Designing an antibody Fv against UPF0125 protein CGU29_11225

The target is UPF0125 protein CGU29_11225 from Pseudomonadota: MKIEVIYAGRQRQAIVAVNVEDDASIEAAIRKSGILQQFPEIDLASQKVGIFGKPKPLDTLLKAGDRIEIYRPAMAGARKRSGGDEADSE

The starting Fv, numbered sequentially along each chain, is: VH: EVQLVESGGGLVQPGRSLRLSCAASGFTFSDHNMHWARQVPGKGLEWVSGIQSQGGSAEYADSVKGRFAMSRDNAKNSLYLEMNSLRTEDTALYYCAKEALVTTNSLNSGLDVWGQGTTVTVSS VL: DIQMTQSPSSLSASVGDRVTITCRASQSVLIFLSWYQQKPGKAPKLLINSISNLQSGVPPWFSGSGSGTDFTLTISSLQPEDFATYYCQQSRLRRQTFGQGTKVEIK

A model of the two together, with the target as the first chain:
């Protein structure tokens, strides 16, 4: 199944298409896409990911046509505001 | 040349059904997500539905969800919209549109090719 | 769902004017913001994708800018062929939405 993986940083951005098995996880698709090699600054331990604007665990199973979003790193000591977090905006 | 041609529009009474078709040519249809949009004359654009390149799940605007069913036949390079329980507010010009491919060198996901549309009029 | 609000709904301008159209999203759309031009009786034409990426054949006096929830289409020197209606669109979510449109008319 075809999956899109997006890194939308403030300075650097990419969308990569990848074909994965029907039971692939978010993490599996990210690693197969090659986006981690293109952007070595991505650290999945500290950065949230999501599907179509909704944060998801890395072990979430994908559906055909899903678009994975890799969000900017959380700032150390940042406080979450009501109605949003850094995954939804700059 | 990339081309989308809609057909199947017409005049129908409220509560009836209509099936729109979109014939695609000039590109690898099975690689592209496809969409329907509509426009009441003199009004703005409204996204209606979208379907992924290999079929599977379709998504719908709230205004049509449960009444419209979008499908595609990749072997025939064709996109369909089954419109059931039609209402007067469904009266519009219906467009078929192609989503651009995403590549490692392009952040392009807009609707880059549109048909000329087919008119649906729902009236007593 | 993400609501897209354009401003103004219409404007009148002269050839050579700088025109600015804004689009505000009810939540972040990341990079998934496109601009379309539509002339009467014609299908919409994609002008700009991914906030600022001009499509092939689009004149260089068009530009797009913004981030997150606030976006701007700029026509730096309006030409006679640029009188049209302009739409923004988010495609971050599966359910996409257009702005209501901005009609640019000759003064």
């Amino acid at each position: 199944m075809k999956i899109e993986v997006i890194y939308a940083g403030r300075q650097r951005q990419a969308i990569v298409a990848v074909n994965v098995e029907d039971d692939a996880s978010i993490e599996a698709a990210i690693r197969k896409s090659g986006i981690l090699q293109q952007f070595p600054e991505i650290d999945l331990a500290s950065q949230k990911v999501g599907i179509f604007g909704k944060p998801k665990p890395l072990d979430t199973l994908l559906k055909a046509g899903d678009r994975i979003e890799i969000y900017r790193p959380a700032m150390a000591g940042a406080r979450k505001r009501s109605g949003g977090d850094e995954a939804d905006s700059e | 040349e990339v081309q989308l041609v809609e057909s199947g529009g017409g005049l129908v009474q409220p509560g009836r059904s209509l099936r729109l078709s979109c014939a695609a040519s000039g590109f690898t249809f099975s690689d592209h997500n496809m969409h329907w949009a509509r426009q009441v004359p003199g009004k703005g654009l409204e996204w209606v539905s979208g379907i992924q390149s290999q079929g599977g799940s379709a998504e719908y605007a709230d205004s049509v969800k449960g009444r419209f069913a979008m499908s595609r036949d990749n072997a025939k390079n064709s996109l369909y919209l089954e419109m059931n329980s039609l209402r007067t507010e469904d009266t519009a010009l219906y467009y078929c549109a192609k989503e651009a491919l995403v590549t490692t060198n392009s952040l392009n996901s807009g609707l880059d090719v549109w048909g000329q549309g087919t008119t649906v009029t729902v009236s007593s | 769902d993400i609501q897209m609000t354009q401003s103004p709904s219409s404007l009148s301008a002269s050839v050579g004017d700088r025109v600015t159209i804004t689009c505000r999203a009810s939540q972040s759309v990341l990079i998934f913001l496109s601009w379309y031009q539509q002339k009467p009786g014609k299908a919409p034409k994609l002008l700009i994708n991914s906030i600022s990426n001009l499509q092939s054949g689009v004149p260089p006096w068009f530009s797009g800018s913004g981030s997150g929830t606030d976006f701007t289409l700029t026509i730096s020197s309006l030409q006679p062929e640029d009188f049209a209606t302009y739409y923004c669109q988010q495609s971050r979510l599966r359910r996409q939405t257009f702005g209501q449109g901005t009609k640019v008319e000759i003064k």

All structures and binding effects here are computed estimates, with none tested by experiment.

In round 1, what does VH Q54E do at a CDR-H2 position with no steady target contact?

Prediction: The modelled interface is about as good as before. The glutamate rests against target A64, while VL I31 loses touch with target I15. The parent sequence stays.

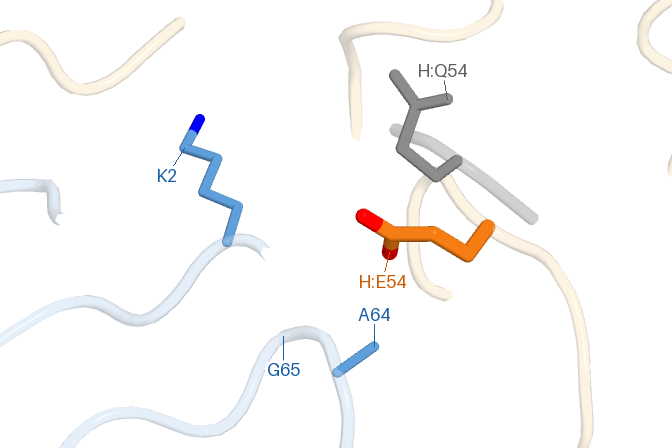
VH Q54E near target K2, A64 and G65, with the old side chain gray, the new one orange and target residues blue. Throughout, dashed lines are the polar contacts of just the one model drawn; the discussion ignores those that don't recur across predictions.

Round 2 tries VH Q52Y. The glutamine hydrogen-bonds to the backbone of target A64 and lies against G65. How does tyrosine fare?

Prediction: The modelled interface deteriorates, and the substitution is dropped. No reliable pose emerges; a rigid ring may be too bulky this close to the target backbone.

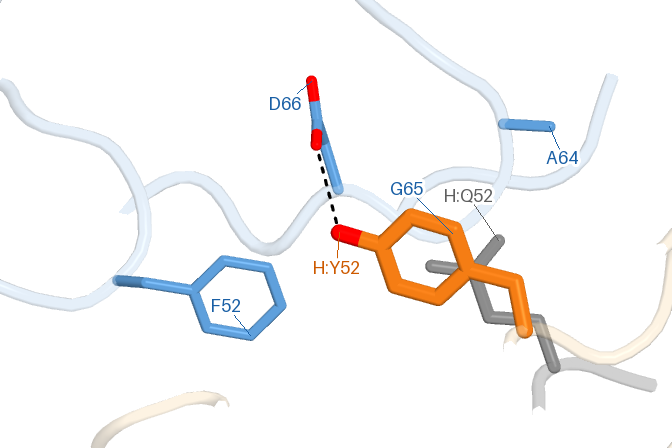
VH Q52Y with target F52, A64, G65 and D66.

Round 3 combines VH T103I with VL L30I/R92Y. T103 grazes target I15, L30 lies against target E69, and R92 forms a salt bridge with E69 and a backbone hydrogen bond to target R67. What follows?

Prediction: This variant is predicted to bind more weakly and is set aside. Its pose is uncertain. Tyrosine cannot supply the salt bridge, a plausible cost, but no substitution is isolated here.

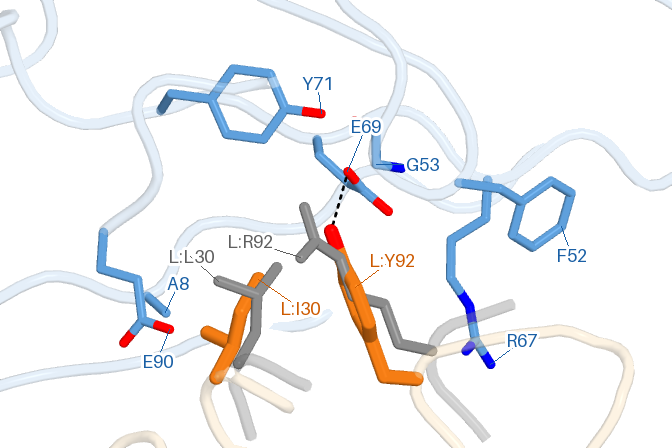
VL L30I/R92Y with target residues including R67, E69 and Y71.

VH S109, in CDR-H3, just brushes target R67. What does S109L do in round 4?

Prediction: The modelled interface improves, giving a new parent sequence. Leucine lightly touches target I15, and VH N105 gains a hydrogen bond to target Q38, although VL I31 loses I15 and VL R92 loses its hydrogen bond to R67. With so little direct contact, the benefit may come from how the loop settles.

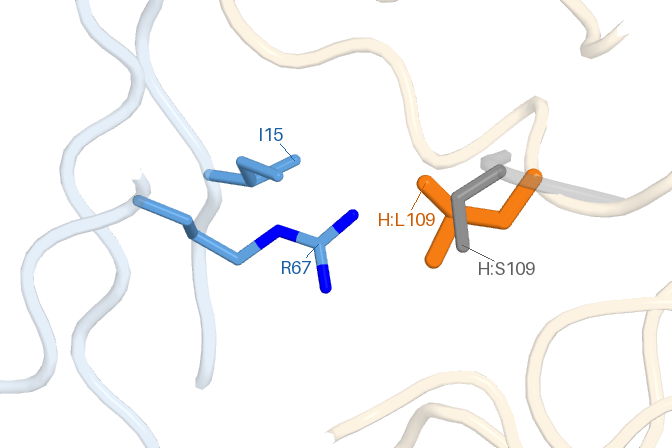
VH S109L with target I15 and R67.

VL I31, in CDR-L1, sits against target I6 and Q13. How does I31F compare in round 5?

Prediction: The Fv is predicted to bind more tightly, and F31 is carried forward. The ring keeps both partners and reaches target A8, while VL L30 gains A8 and VL F32 gains target I15. A broad side chain probably covers this largely nonpolar strand surface better.

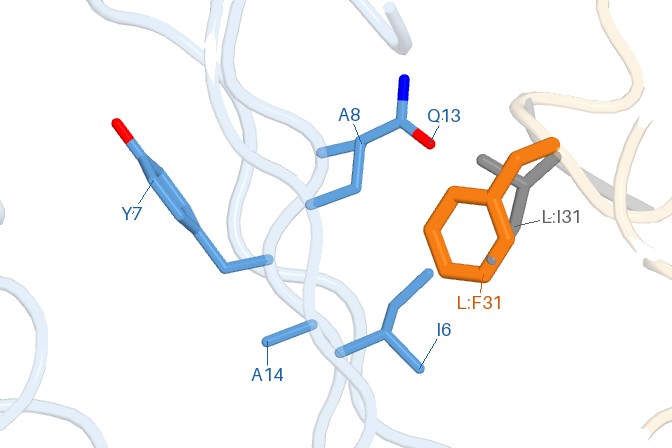
VL I31F with target I6, Y7, A8, Q13 and A14.

Round 6 joins VH D31E to VL S28V/F31M. D31 grazes target K2, S28 grazes target S89 and E90, and F31 covers target I6, A8 and Q13. What is the effect?

Prediction: The modelled interface deteriorates, so the parent sequence stands. E31 has no steady contact, V28 brushes target A87, and M31 misses A8. VL R92 regains its hydrogen bond, but VH Q52 loses contact with target A64. Reduced coverage at VL 31 may contribute.

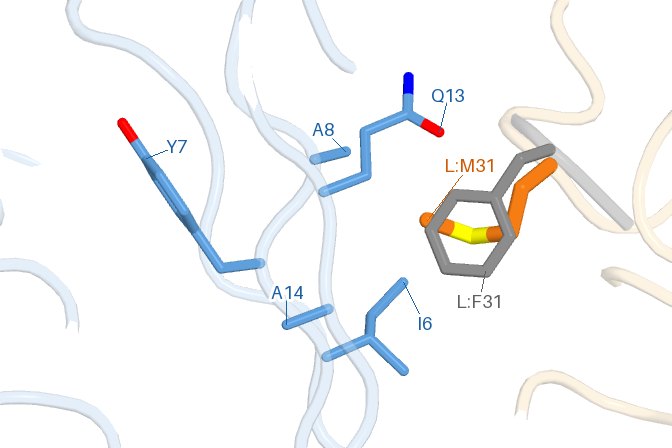
VL F31M with target I6, A8, Q13 and their neighbours.

Round 7 tests VH T104S with VL L93Q/R94S. T104 skims target V16; in CDR-L3, L93 and R94 lie against target F52, and R94 forms a salt bridge with target D66. What happens?

Prediction: The variant is predicted to bind much more weakly and is discarded. The pose shifts, S104 has no steady contact, and VH Q52 loses target A64. S94 still meets F52, but Q93 hardly does, and the salt bridge is gone. Losing nonpolar packing and charge pairing together is a likely cause.

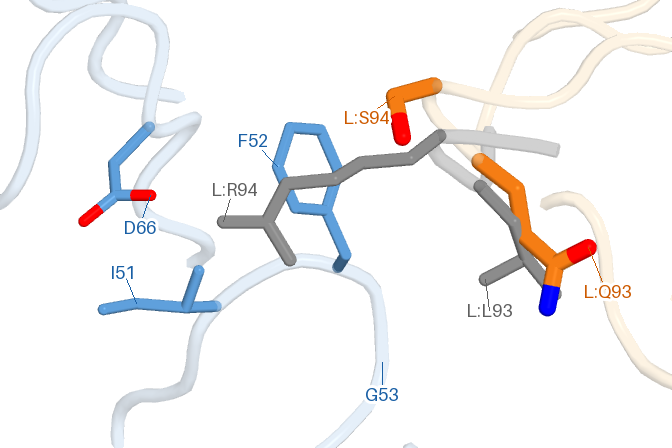
VL L93Q/R94S with target I51, F52, G53 and D66.

Round 8 pairs VH T104I with VL F31M. The threonine skims target V16, and the ring covers target I6, A8 and Q13. How does this pair do?

Prediction: The modelled interface deteriorates sharply, and neither is kept. I104 still only skims V16, M31 retains just Q13, VL F32 loses target I15, and VH Q52 loses target A64. Both methionine variants suggest the ring matters, though neither tests it alone.

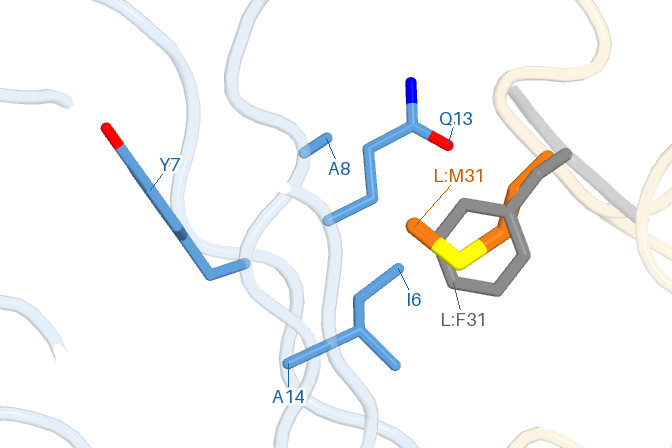
VL F31M beside target I6, Y7, A8, Q13 and A14.

VH T103 grazes target I15. What does T103I do alone in round 9?

Prediction: The modelled interface is essentially unchanged, and threonine stays. Isoleucine makes the same slight contact. This points toward the VL substitutions as the trouble in round 3, although the parent sequence has since changed.

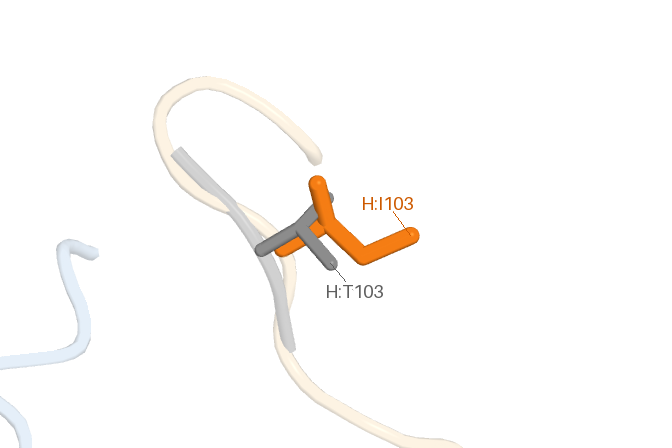
VH T103I, with no target residue close enough to draw.

Round 10 makes VL L30T/F32M. L30 contacts target A8, E69 and E90, while F32 contacts target I6, I15 and R67. What results?

Prediction: The Fv is predicted to bind more weakly, and the pair is dropped. T30 only brushes target I6 and S89, and M32 keeps just R67. Thinner nonpolar packing across CDR-L1 may be responsible.

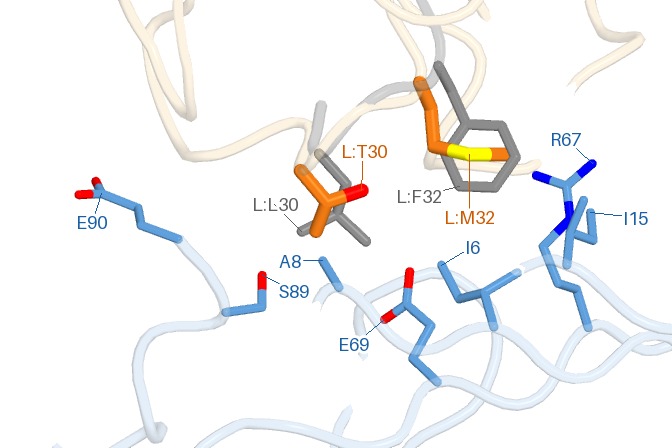
VL L30T/F32M with target residues including I6, A8, I15, R67 and E69.

Round 11 brings VH G56S/L101E together with VL F32L. G56 has no steady contact, L101 grazes target K2, and F32 lies against target I6, I15 and R67. Which way does it go?

Prediction: The modelled interface improves, and all three enter the parent sequence. S56 brushes target A64, E101 has no steady partner, and L32 only lightly touches I6 and R67. VH L109 now packs against I15, perhaps compensating for the ring. The contacts do not clearly explain the gain or single out a substitution.

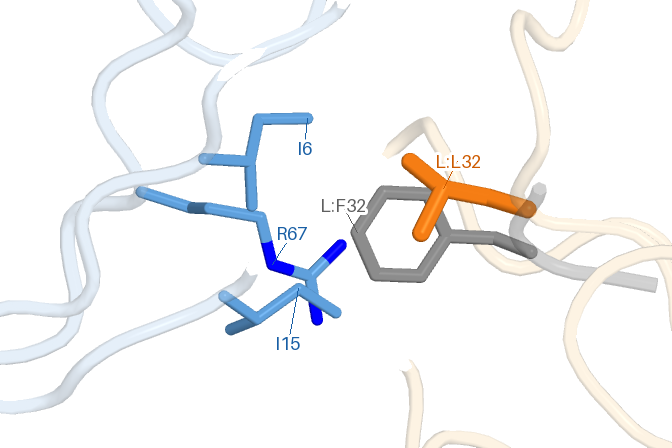
VL F32L with target I6, I15 and R67.

VH Q54 now grazes target K2. What does Q54E do in round 12?

Prediction: Modelled binding holds about level, so glutamine remains. Glutamate also just grazes K2, apparently too loosely to profit from the opposite charge.

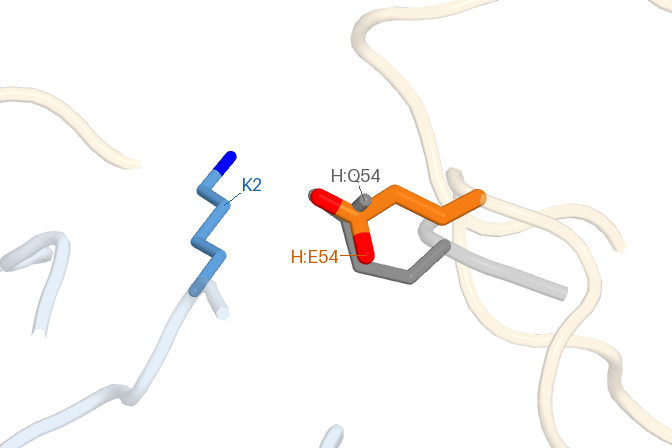
VH Q54E with target K2.

VL L30 rests against target A8 and E69. How does L30Y fare in round 13?

Prediction: The variant is predicted to bind far more weakly, and leucine stays. Tyrosine contacts target I6, A8 and Y71 but loses E69. The larger ring may fit poorly beside the E69 contact region, so additional neighbours need not mean a better fit.

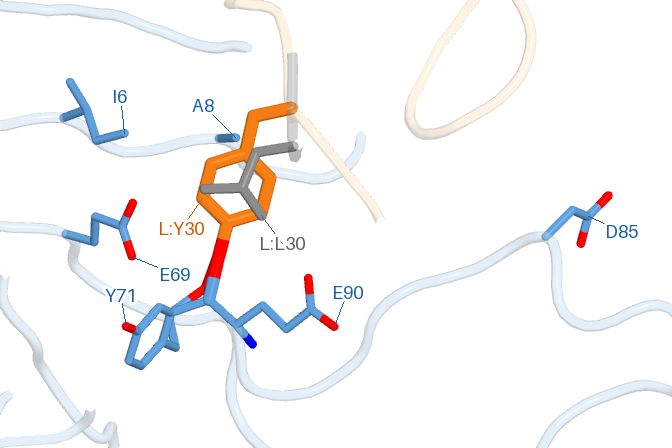
VL L30Y with target residues including I6, A8, E69 and Y71.

VH E99 sits near the like charge of target E4. What comes of E99D in round 14?

Prediction: The modelled interface shows little change, and E99 is retained. The shorter aspartate has no steady target contact, suggesting that the repulsion costs little.

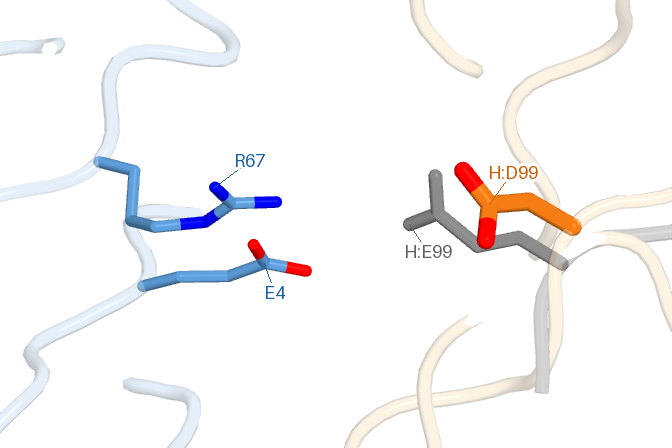
VH E99D with target E4 and R67.

Round 15 combines VH S106N/L107F with VL R94E. S106 grazes target I15, L107 contacts target A14, and R94 lies against target F52 while pairing with D66. What is the outcome?

Prediction: The modelled interface deteriorates severely, and the set is discarded. No dependable pose is found. Placing glutamate near D66 could turn attraction into repulsion, though added bulk in CDR-H3 may also contribute.

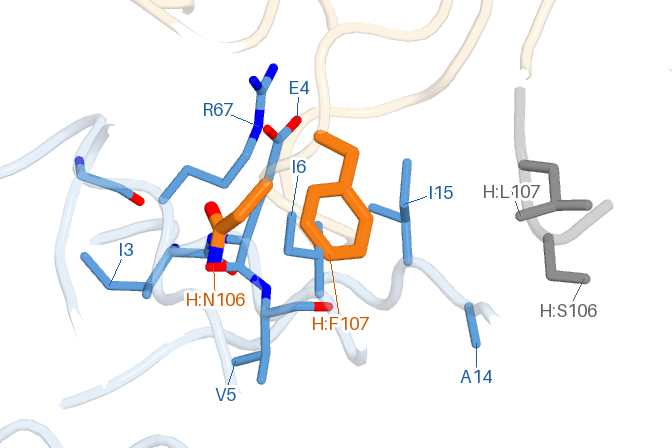
VH S106N/L107F laid onto the parent pose, with target residues including I6, A14 and I15.

Round 16 tries VH Q52N/Q54E. Q52 lies against target G65, and Q54 grazes target K2. What do they do together?

Prediction: The Fv is predicted to bind more tightly, and both are kept. N52 lightly touches target A64 and G65. E54 packs against target M1 and K2 and hydrogen-bonds to the K2 backbone, while VH S57 gains a hydrogen bond to the A64 backbone. Since Q54E alone made little difference, the shorter residue at 52 may let the loop settle closer.

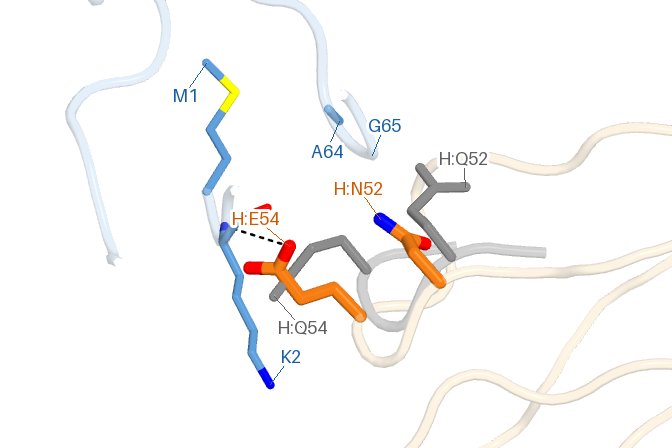
VH Q52N/Q54E with target M1, K2, A64 and G65.

The best design carries VH Q52N/Q54E/G56S/L101E/S109L and VL I31F/F32L. Its modelled interface is confidently placed and much improved over the start: VH: EVQLVESGGGLVQPGRSLRLSCAASGFTFSDHNMHWARQVPGKGLEWVSGINSEGSSAEYADSVKGRFAMSRDNAKNSLYLEMNSLRTEDTALYYCAKEAEVTTNSLNLGLDVWGQGTTVTVSS VL: DIQMTQSPSSLSASVGDRVTITCRASQSVLFLLSWYQQKPGKAPKLLINSISNLQSGVPPWFSGSGSGTDFTLTISSLQPEDFATYYCQQSRLRRQTFGQGTKVEIK

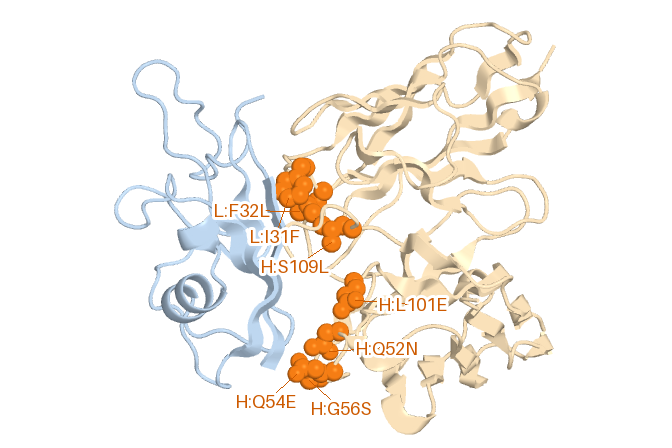
The final complex, with the target pale blue, the binder pale orange and side chains that differ from the start as orange spheres.

The predictions favor nonpolar coverage of the target's strands: phenylalanine at VL 31 over I6, A8 and Q13, leucine at VL 30 against A8 and E69, and VH V102 and L109 on I15. In CDR-L3, they favor keeping the S91 backbone hydrogen bond to target R67, the R92 salt bridge to target E69, and L93 and R94 against target F52, although the R94 salt bridge is absent from the final model. In CDR-H2, they favor a compact amide at 52 alongside E54 and S57, which hydrogen-bond to the target backbone at K2 and A64.

They disfavor tyrosine at VH 52 or VL 30. On weaker evidence from combined substitutions, they also disfavor methionine at VL 31 and removing the arginine at VL 92 or 94.